# Mutating an antibody Fv against a YdaS family helix-turn-helix protein

How do you grip a small patch of hydrophobic side chains surrounded by charges of both signs? On this YdaS family helix-turn-helix protein, the helices offer leucine and alanines, with lysines, a glutamate and an aspartate close by. A binder has to cover the nonpolar surface without stranding polar groups. All structures and binding outcomes here are computed predictions, not measurements.

Target: MTLDDFLNSKSPKMSHAAFAELIDASQATVSRYLNGDRFPPPETIRKIVSATKGKVTADDLLVGFERAKKAKASESAA

Starting Fv: VH: QVQLVQSGAEVKETGESLNISCKVSGNSSTNYWVSWVRQMPGNGLEWMGRIHLGNGDINYRPSFQGHVTISADKSTSTAYLQWRSLKASDTAMYYCARTKGGSSDSYLLSRGLRIWGQGTMVTVSS VL: EIVMTQSPLTLPVTPGAPASISCRSSQSLLDSNDFDFLDWYLQKPGQSPQLLIYLAEIQASGVPDRFSGSGSGTDFTLKISRVEAEDVGVYYCMQSYSGTDFGQGTRLEIK

Structure prediction before any mutation:
């Protein structure tokens, strides 16, 4: 599942800040991962995979990043 | 960088009182818990209780309730562990440790012992 | 109170070999959001304990990649893929689902 899907699967929905604290990152950094502004480095990918018990894979992060970048590119062109 | 600095080693006799301290430095938030952990000579770790630096809430392990007092001074970010009357069985290393804390949801972060003090050795002779 | 049982209590390991430490809880540590409230700590000789793994599987900052945690509910495992001399010490699991309880410790030794 995507990282956004993982956050939404929690009750209540897990905030970017709460997830950031799980992986010892800032809220801004997690928001950048979700918005396509930054791709997580390898050590952070491992933490995300661990924190989600493998439900969010490295491939899921790559797909999510590319989709978010594409969405931002379309927004700028419009 | 957050650090926990404990007061120095103590050599005491039975029946004496004692107050040991754990000062938290390196951040301005008080939204975190400080736990006290006992390690008797040659033994494992034993959680004693905790205090929330922000609101003063205290939880004790039942076996320690009434035998020690946990308190804090919010203005100095210092937690305390106190005995009114020491016993020889109080001889141990005492650690303080705190949760991560900060501005985020404390549900997941109010429990783990992220940052540890250096320990305070307490020796009580009869 | 949740009883935490570690095995083995003493673990002699050849340098470079893998190591595995088991921790079992008397009650499930899994919450309704699928988080397991189980941590692993290492106390090196003469030092304070340090956090290695939290929430069963998440590596704390600065912990080498050779340390990994797994398990859920009542059965948990800490693995060291290749033991180094600096890994010597006592390993503790700790539950924080309801109250706080440590396991009795596993002393890792180089043989």
């Amino acid at each position: 599942m995507t990282l956004d899907d993982f956050l939404n699967s929690k009750s209540p929905k897990m905030s970017h800040a709460a997830f950031a604290e799980l992986i010892d990152a800032s809220q801004a950094t997690v928001s950048r991962y979700l918005n396509g502004d930054r791709f997580p480095p390898p050590e952070t990918i491992r933490k995300i995979v661990s924190a989600t018990k493998g439900k969010v894979t490295a491939d899921d992060l790559l797909v999510g990043f590319e989709r978010a970048k594409k969405a931002k590119a379309s927004e700028s062109a419009a | 960088q957050v650090q926990l600095v404990q007061s120095g080693a103590e050599v005491k006799e039975t029946g004496e009182s004692l107050n040991i301290s754990c000062k938290v430095s390196g951040n301005s938030s008080t939204n975190y818990w400080v736990s006290w952990v006992r390690q008797m000579p040659g033994n494992g770790l034993e959680w004693m209780g905790r205090i929330h630096l922000g609101n003063g809430d205290i939880n004790y392990r039942p076996s320690f309730q009434g035998h020690v007092t946990i308190s804090a001074d919010k203005s100095t970010s210092t937690a305390y562990l106190q005995w009114r009357s020491l016993k020889a069985s109080d001889t141990a290393m005492y650690y303080c440790a705190r949760t991560k804390g900060g501005s985020s949801d404390s549900y997941l972060l109010s429990r783990g012992l992220r940052i540890w003090g250096q320990g305070t050795m307490v020796t009580v002779s009869s | 109170e949740i009883v935490m049982t570690q095995s083995p209590l003493t673990l002699p390991v050849t340098p470079g070999a893998p190591a595995s430490i088991s921790c079992r809880s008397s009650q499930s540590l899994l919450d309704s959001n699928d988080f397991d409230f189980l941590d692993w700590y290492l106390q090196k000789p003469g030092q304070s304990p340090q956090l290695l793994i939290y929430l069963a599987e998440i590596q704390a900052s600065g912990v080498p990649d050779r340390f990994s945690g797994s398990g859920s509910g009542t059965d948990f495992t800490l693995k060291i893929s290749r033991v180094e001399a600096e890994d010597v010490g006592v390993y503790y699991c700790m539950q924080s689902y309801s109250g706080t309880d440590f396991g009795q410790g596993t002393r890792l030794e180089i043989k």

HC and LC mark the binder's heavy and light chains, numbered sequentially along each chain.

In the starting model, HC L108 and LC F35, Y54 and I58 gather around target L22. HC K100 and R114 form salt bridges with target D24, while LC D34 and D36 pair with target K55 and K53, respectively. Each candidate is built on and compared with the template, the best design so far.

## HC L108→S / LC F35→L

First up is HC L108→S / LC F35→L. Predicted verdict: a large loss.

In the template, HC L108 in CDR-H3 rests on target L22, and LC F35 in CDR-L1 lies against target K10, M14 and L22. The candidate cannot be placed reliably on the target. Shrinking two hydrophobic neighbors of the same leucine plausibly removes too much packing, though their shares can't be separated. The template stays.

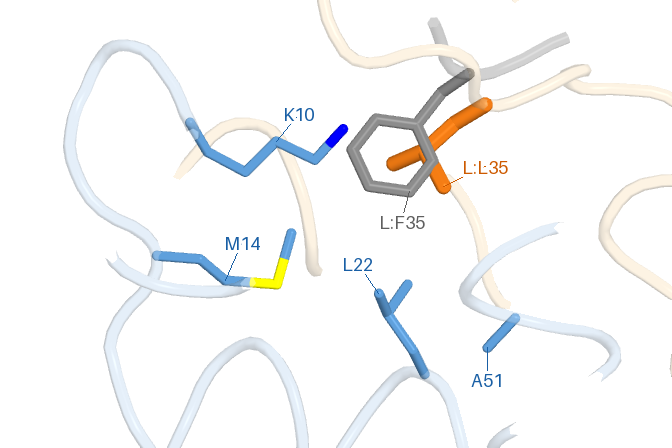
LC F35→L with target K10, M14, L22 and A51; close-ups show the old side chain in gray, the new one in orange and target residues in blue. These views use one predicted model apiece and draw its polar contacts as dashes; the discussion ignores those that don't recur across predictions.

## HC S104→H / L109→H

Were the binder to take on HC S104→H / L109→H, the predicted result would be little change in binding.

Both sit in CDR-H3, where S104 grazes target A17 and L109 leans on target E21. Neither histidine keeps a stable contact. HC Y107 picks up target P12 and M14, and LC I58 trades target L22 for S50, so rearrangement may offset the losses. Neither mutation is kept.

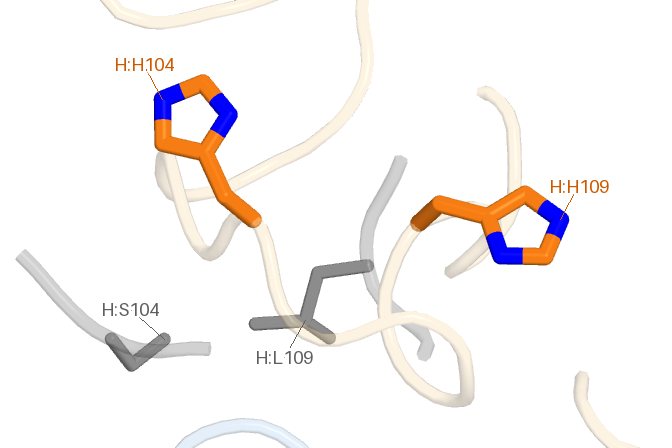
HC S104→H / L109→H, with the old binder laid onto the new pose and no target residue close enough to draw.

## HC D105→Y

Should HC D105→Y be made, recognition of the target is predicted to improve.

The CDR-H3 aspartate sits against target A18, whereas the tyrosine finds no lasting partner in this model. The new contact is elsewhere, between LC E57 and target K53. The local contacts don't explain the gain, but this candidate becomes the template.

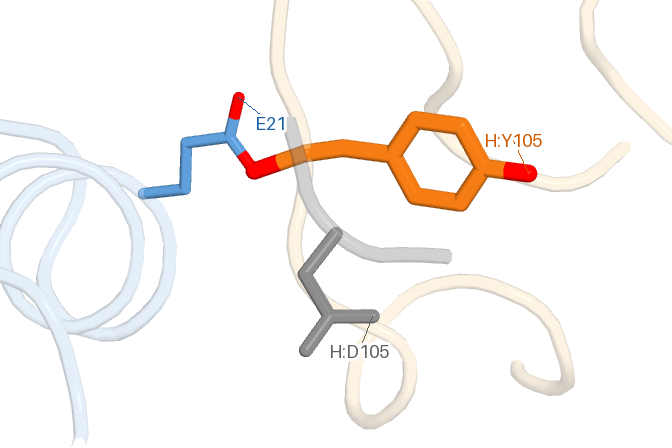
HC D105→Y near target E21, with the old binder laid onto the new pose.

## HC Y105→R / LC Y54→V

HC Y105→R / LC Y54→V is likely to be very detrimental to binding, relative to the template.

No dependable pose emerges. HC Y105 has no stable contact to lose, but the framework residue LC Y54 hydrogen-bonds to the backbone of target L22, which a valine side chain cannot do. That makes valine a suspect, although the arginine could also contribute. Both are dropped.

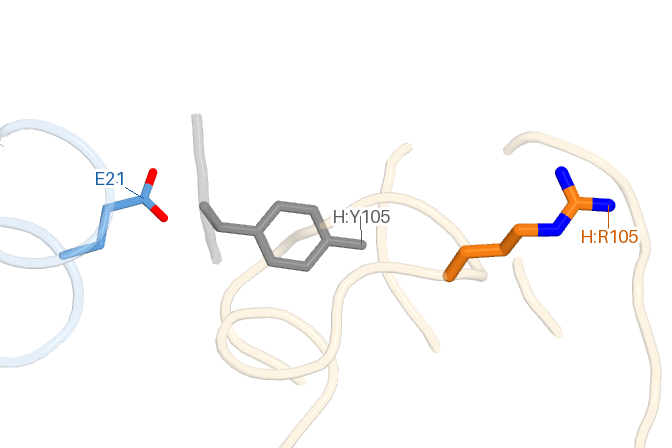
HC Y105→R near target E21, with the candidate laid onto the earlier design's pose.

## HC S104→T

The HC S104→T mutation leaves predicted affinity about where it is.

The serine has no consistent contact in this template. Threonine only brushes target E21, against which HC K100 now packs as well. An extra methyl at the edge of the interface seems to matter little, and the template keeps serine.

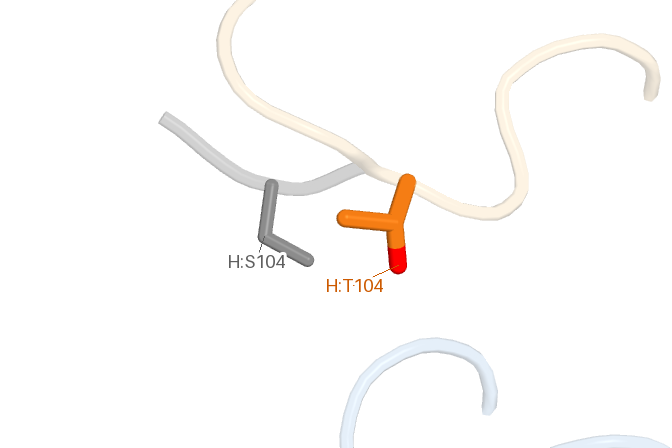
HC S104→T, with the old binder laid onto the new pose and no target residue within drawing range.

## LC E57→Q / I58→M

For LC E57→Q / I58→M, the predicted verdict is a gain.

In CDR-L2, E57 already lies against target S50 and K53 and hydrogen-bonds to S50 through its own backbone. Glutamine keeps all that and adds a hydrogen bond to the S50 backbone, which suits an amide that can donate where a carboxylate cannot. Methionine covers target S50 and A51, where isoleucine covers L22 and A51. The salt bridge from LC D65 to target R46 is lost. Neither mutation can claim the gain alone, and both enter the template.

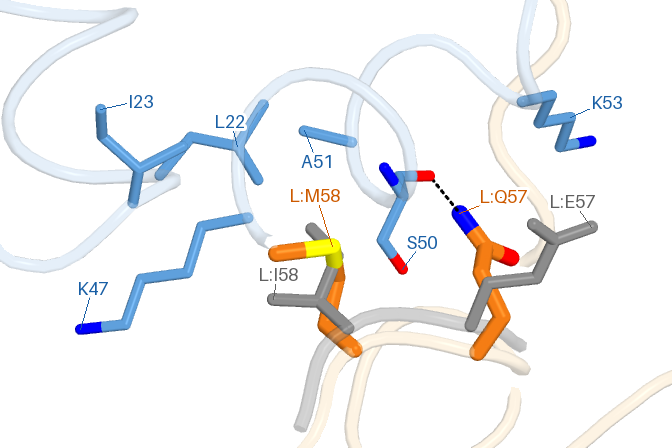
LC E57→Q / I58→M with target L22, K47, S50, A51 and K53.

## LC F35→A

Were the binder to take on LC F35→A, we would expect a severe loss of binding.

Phenylalanine spans target K10, M14 and L22, while alanine only just reaches target K53. With nothing else mutated, the inference is fairly direct: a methyl group cannot replace a ring that covers two hydrophobic side chains and, presumably, the lysine's aliphatic stem. F35 stays.

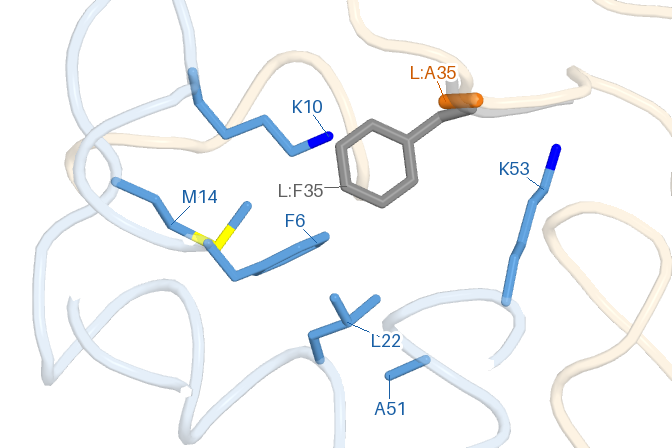
LC F35→A with target F6, K10, M14, L22, A51 and K53.

## HC L109→F / LC Q57→D

Should HC L109→F / LC Q57→D be made, predicted recognition deteriorates sharply.

Phenylalanine keeps the contact with target E21 and adds L22. HC S103 also gains target E21, and LC M58 gains target I23. The shorter aspartate, however, gives up glutamine's hydrogen bonds and K53 packing, and merely skims target S50. Either its charge or the ring's bulk could be responsible, so extra contacts are no guarantee of a gain. The template is unchanged.

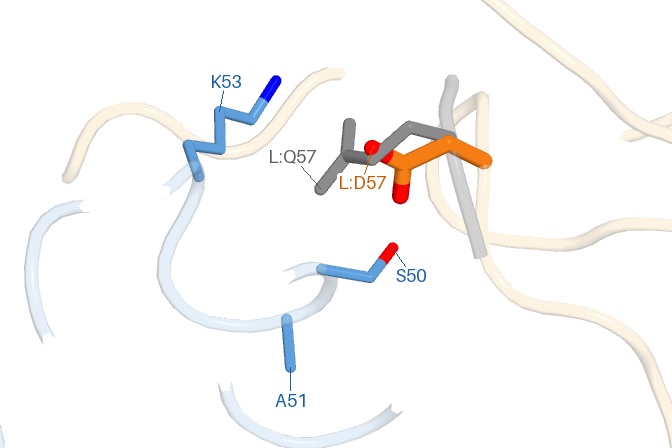
LC Q57→D with target S50, A51 and K53.

## LC Y54→S

LC Y54→S is likely to be highly detrimental to binding compared with the template.

This time the tyrosine is replaced alone, and the model settles on no trustworthy pose. Serine retains a hydroxyl but is probably far too short to deliver it to the backbone of target L22. Y54 is retained.

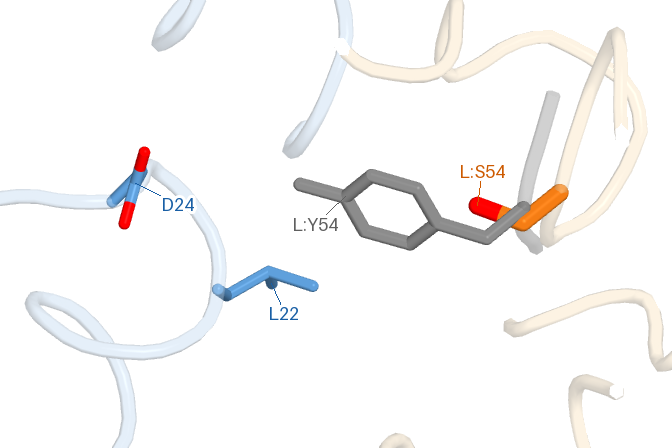
LC Y54→S with target L22 and D24.

## HC Y105→D / Y107→D

The HC Y105→D / Y107→D pair boosts predicted affinity.

In the current template, Y105 hydrogen-bonds to the backbone of target P12 and lies over P12, M14 and A18, while its CDR-H3 neighbor Y107 has no regular partner. Neither aspartate holds a contact, so contacts don't account for the gain. Long-range attraction to target K10 and K13 is one guess, but the earlier gain from removing D105 warns against a simple charge rule. This becomes the template, restoring the starting residue at HC 105.

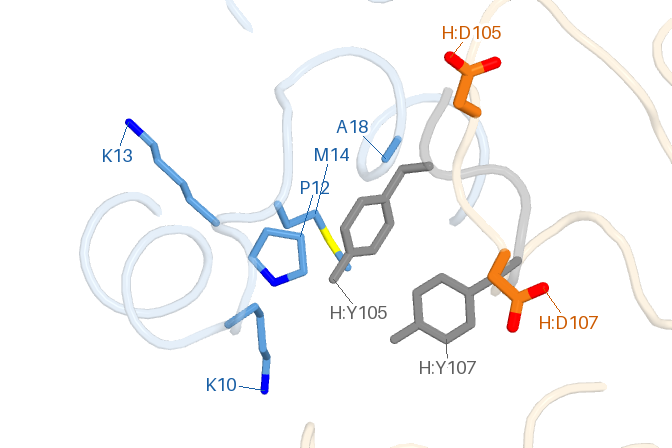
HC Y105→D / Y107→D with target K10, P12, K13, M14 and A18.

## HC S104→A / LC F35→L

Consider HC S104→A / LC F35→L. Predicted verdict: a large loss.

HC S104 now hydrogen-bonds through its backbone to target E21, and alanine loses that contact. Leucine at LC 35 keeps target L22 but lets go of K10 and M14, and LC N33 loses its hydrogen bond to the target S11 backbone. New packing by LC L55 and M58 doesn't compensate. The pairing blurs the cause, but the result fits a need for the broad ring. Neither is adopted.

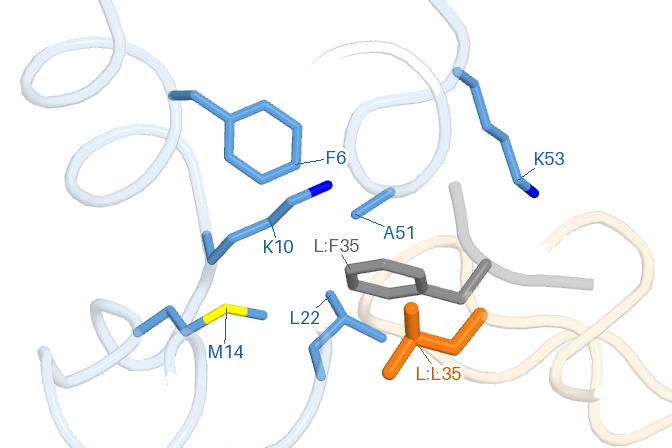
LC F35→L with target F6, K10, M14, L22, A51 and K53.

## LC Y54→V / Q57→K

Were the binder to take on LC Y54→V / Q57→K, the computed result would be much weaker binding.

No credible pose remains. Valine cannot make tyrosine's hydrogen bond to target L22, and lysine puts a positive charge where glutamine binds target S50 and touches K53. Repulsion is possible, but given the serine result, losing Y54 may be enough. The template stands.

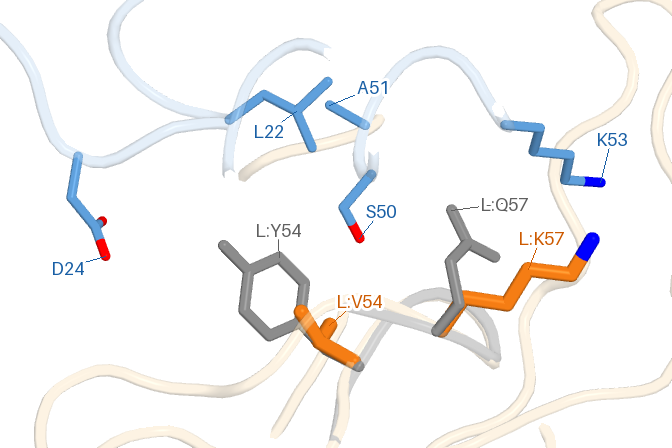
LC Y54→V / Q57→K with target L22, D24, S50, A51 and K53, the candidate laid onto the earlier design's pose.

## LC F35→Q

Should LC F35→Q be made, recognition is expected to deteriorate badly.

In place of the ring's packing on target K10, M14 and L22, glutamine makes only glancing contact with M14, L22 and K53. LC L55 gains target L22, while HC S103 loses its hydrogen bond to target E21. A polar amide appears poorly suited to this greasy patch, so phenylalanine stays.

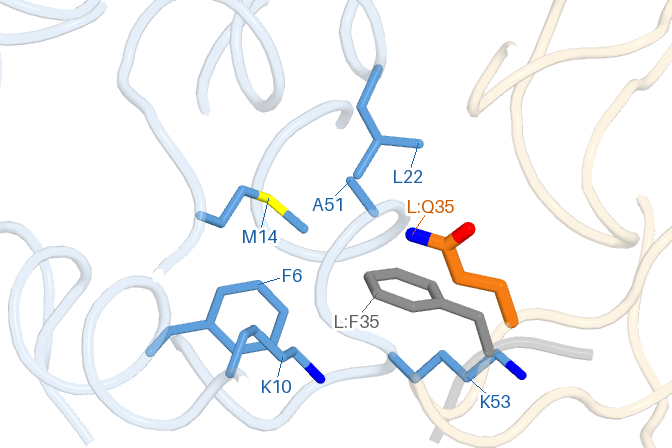
LC F35→Q with target F6, K10, M14, L22, A51 and K53.

## HC L109→V / LC Q57→A

HC L109→V / LC Q57→A is likely to be roughly neutral for binding, relative to the template.

Valine trades target E21 for the nonpolar M14, A18 and L22. Alanine loses glutamine's hydrogen bonds and K53 packing, keeping just a light touch on target S50. Meanwhile HC D105 hydrogen-bonds to target S15, and LC D34 gains a salt bridge with target K53. Gains and losses may cancel, but Q57 is evidently dispensable in this combination. The template keeps both of its residues.

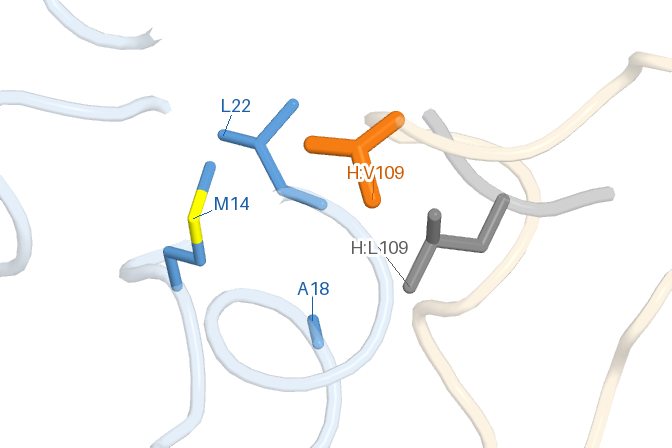
HC L109→V with target M14, A18 and L22, the old binder laid onto the new pose.

## LC S61→D

The LC S61→D mutation compromises predicted affinity.

This CDR-L2 serine makes only slight contact with target D24. Aspartate gains a salt bridge to target K47 but brings its negative charge close to D24, and the repulsion apparently outweighs the new pair. Serine stays.

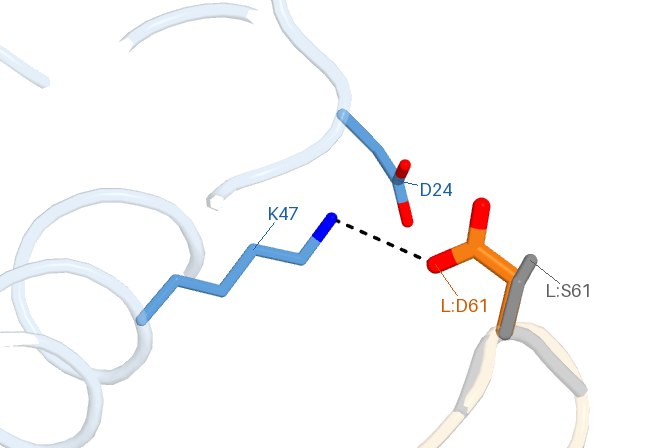
LC S61→D with target D24 and K47.

## LC Y54→R

For LC Y54→R, the predicted verdict is neutral.

Arginine preserves the hydrogen bond to the target L22 backbone and adds a salt bridge with target D24, while LC M58 gains packing on L22. Set beside serine and valine, this suggests the position needs a long hydrogen-bond donor, aromatic or not. The salt bridge brings no clear benefit, perhaps because HC K100 and R114 already serve D24. Tyrosine is kept.

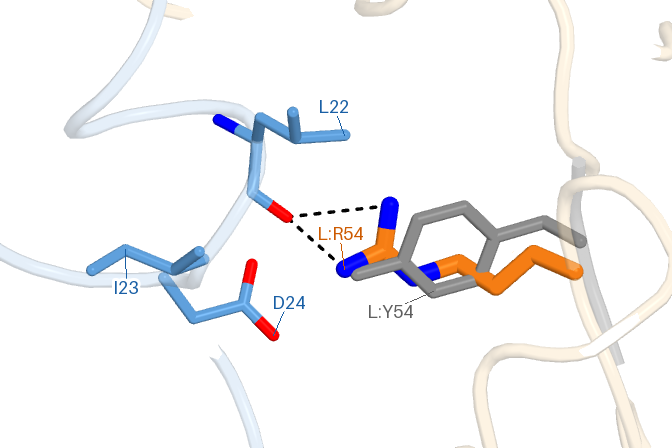
LC Y54→R with target L22, I23 and D24.

## What this target wants from a binder

The best design carries HC Y107→D and LC E57→Q / I58→M. It has a confidently modelled interface and is predicted to bind far better than the starting Fv.

Its sequence: VH: QVQLVQSGAEVKETGESLNISCKVSGNSSTNYWVSWVRQMPGNGLEWMGRIHLGNGDINYRPSFQGHVTISADKSTSTAYLQWRSLKASDTAMYYCARTKGGSSDSDLLSRGLRIWGQGTMVTVSS VL: EIVMTQSPLTLPVTPGAPASISCRSSQSLLDSNDFDFLDWYLQKPGQSPQLLIYLAQMQASGVPDRFSGSGSGTDFTLKISRVEAEDVGVYYCMQSYSGTDFGQGTRLEIK

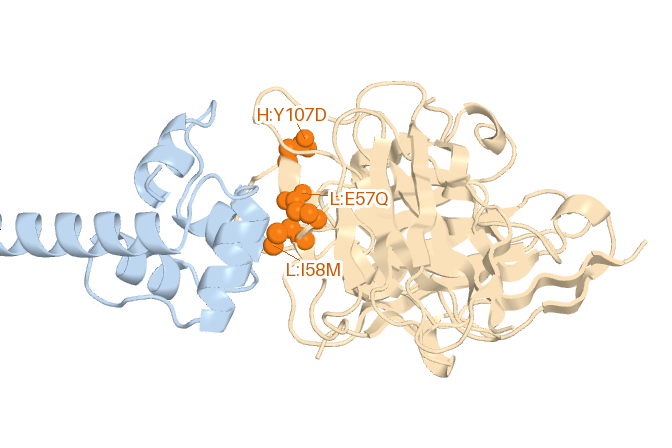
The whole final complex, with the target pale blue, the binder pale orange and side chains that differ from the start as orange spheres.

The predictions favor two anchors: a broad hydrophobic ring at LC 35, covering target K10, M14 and L22, and a long donor at LC 54, tyrosine or arginine, reaching the target L22 backbone. HC L108 adds hydrophobic cover on that leucine, though it is never mutated alone.

Around this core, the favored design places LC Q57 and M58 against target S50, A51 and K53. It keeps HC K100 and R114 opposite target D24, and LC D34 and D36 opposite target K55 and K53, although these salt bridges go untested. HC 104 and 109 accept several replacements, and the benefit of aspartates at HC 105 and 107 has no explanation in direct contacts.

The predictions argue against small or polar residues at LC 35, short side chains at LC 54, and an acid at LC 61 beside target D24. Leucine at LC 35 and charged replacements for LC Q57 also fare poorly, but only in paired mutations, so that evidence is weaker.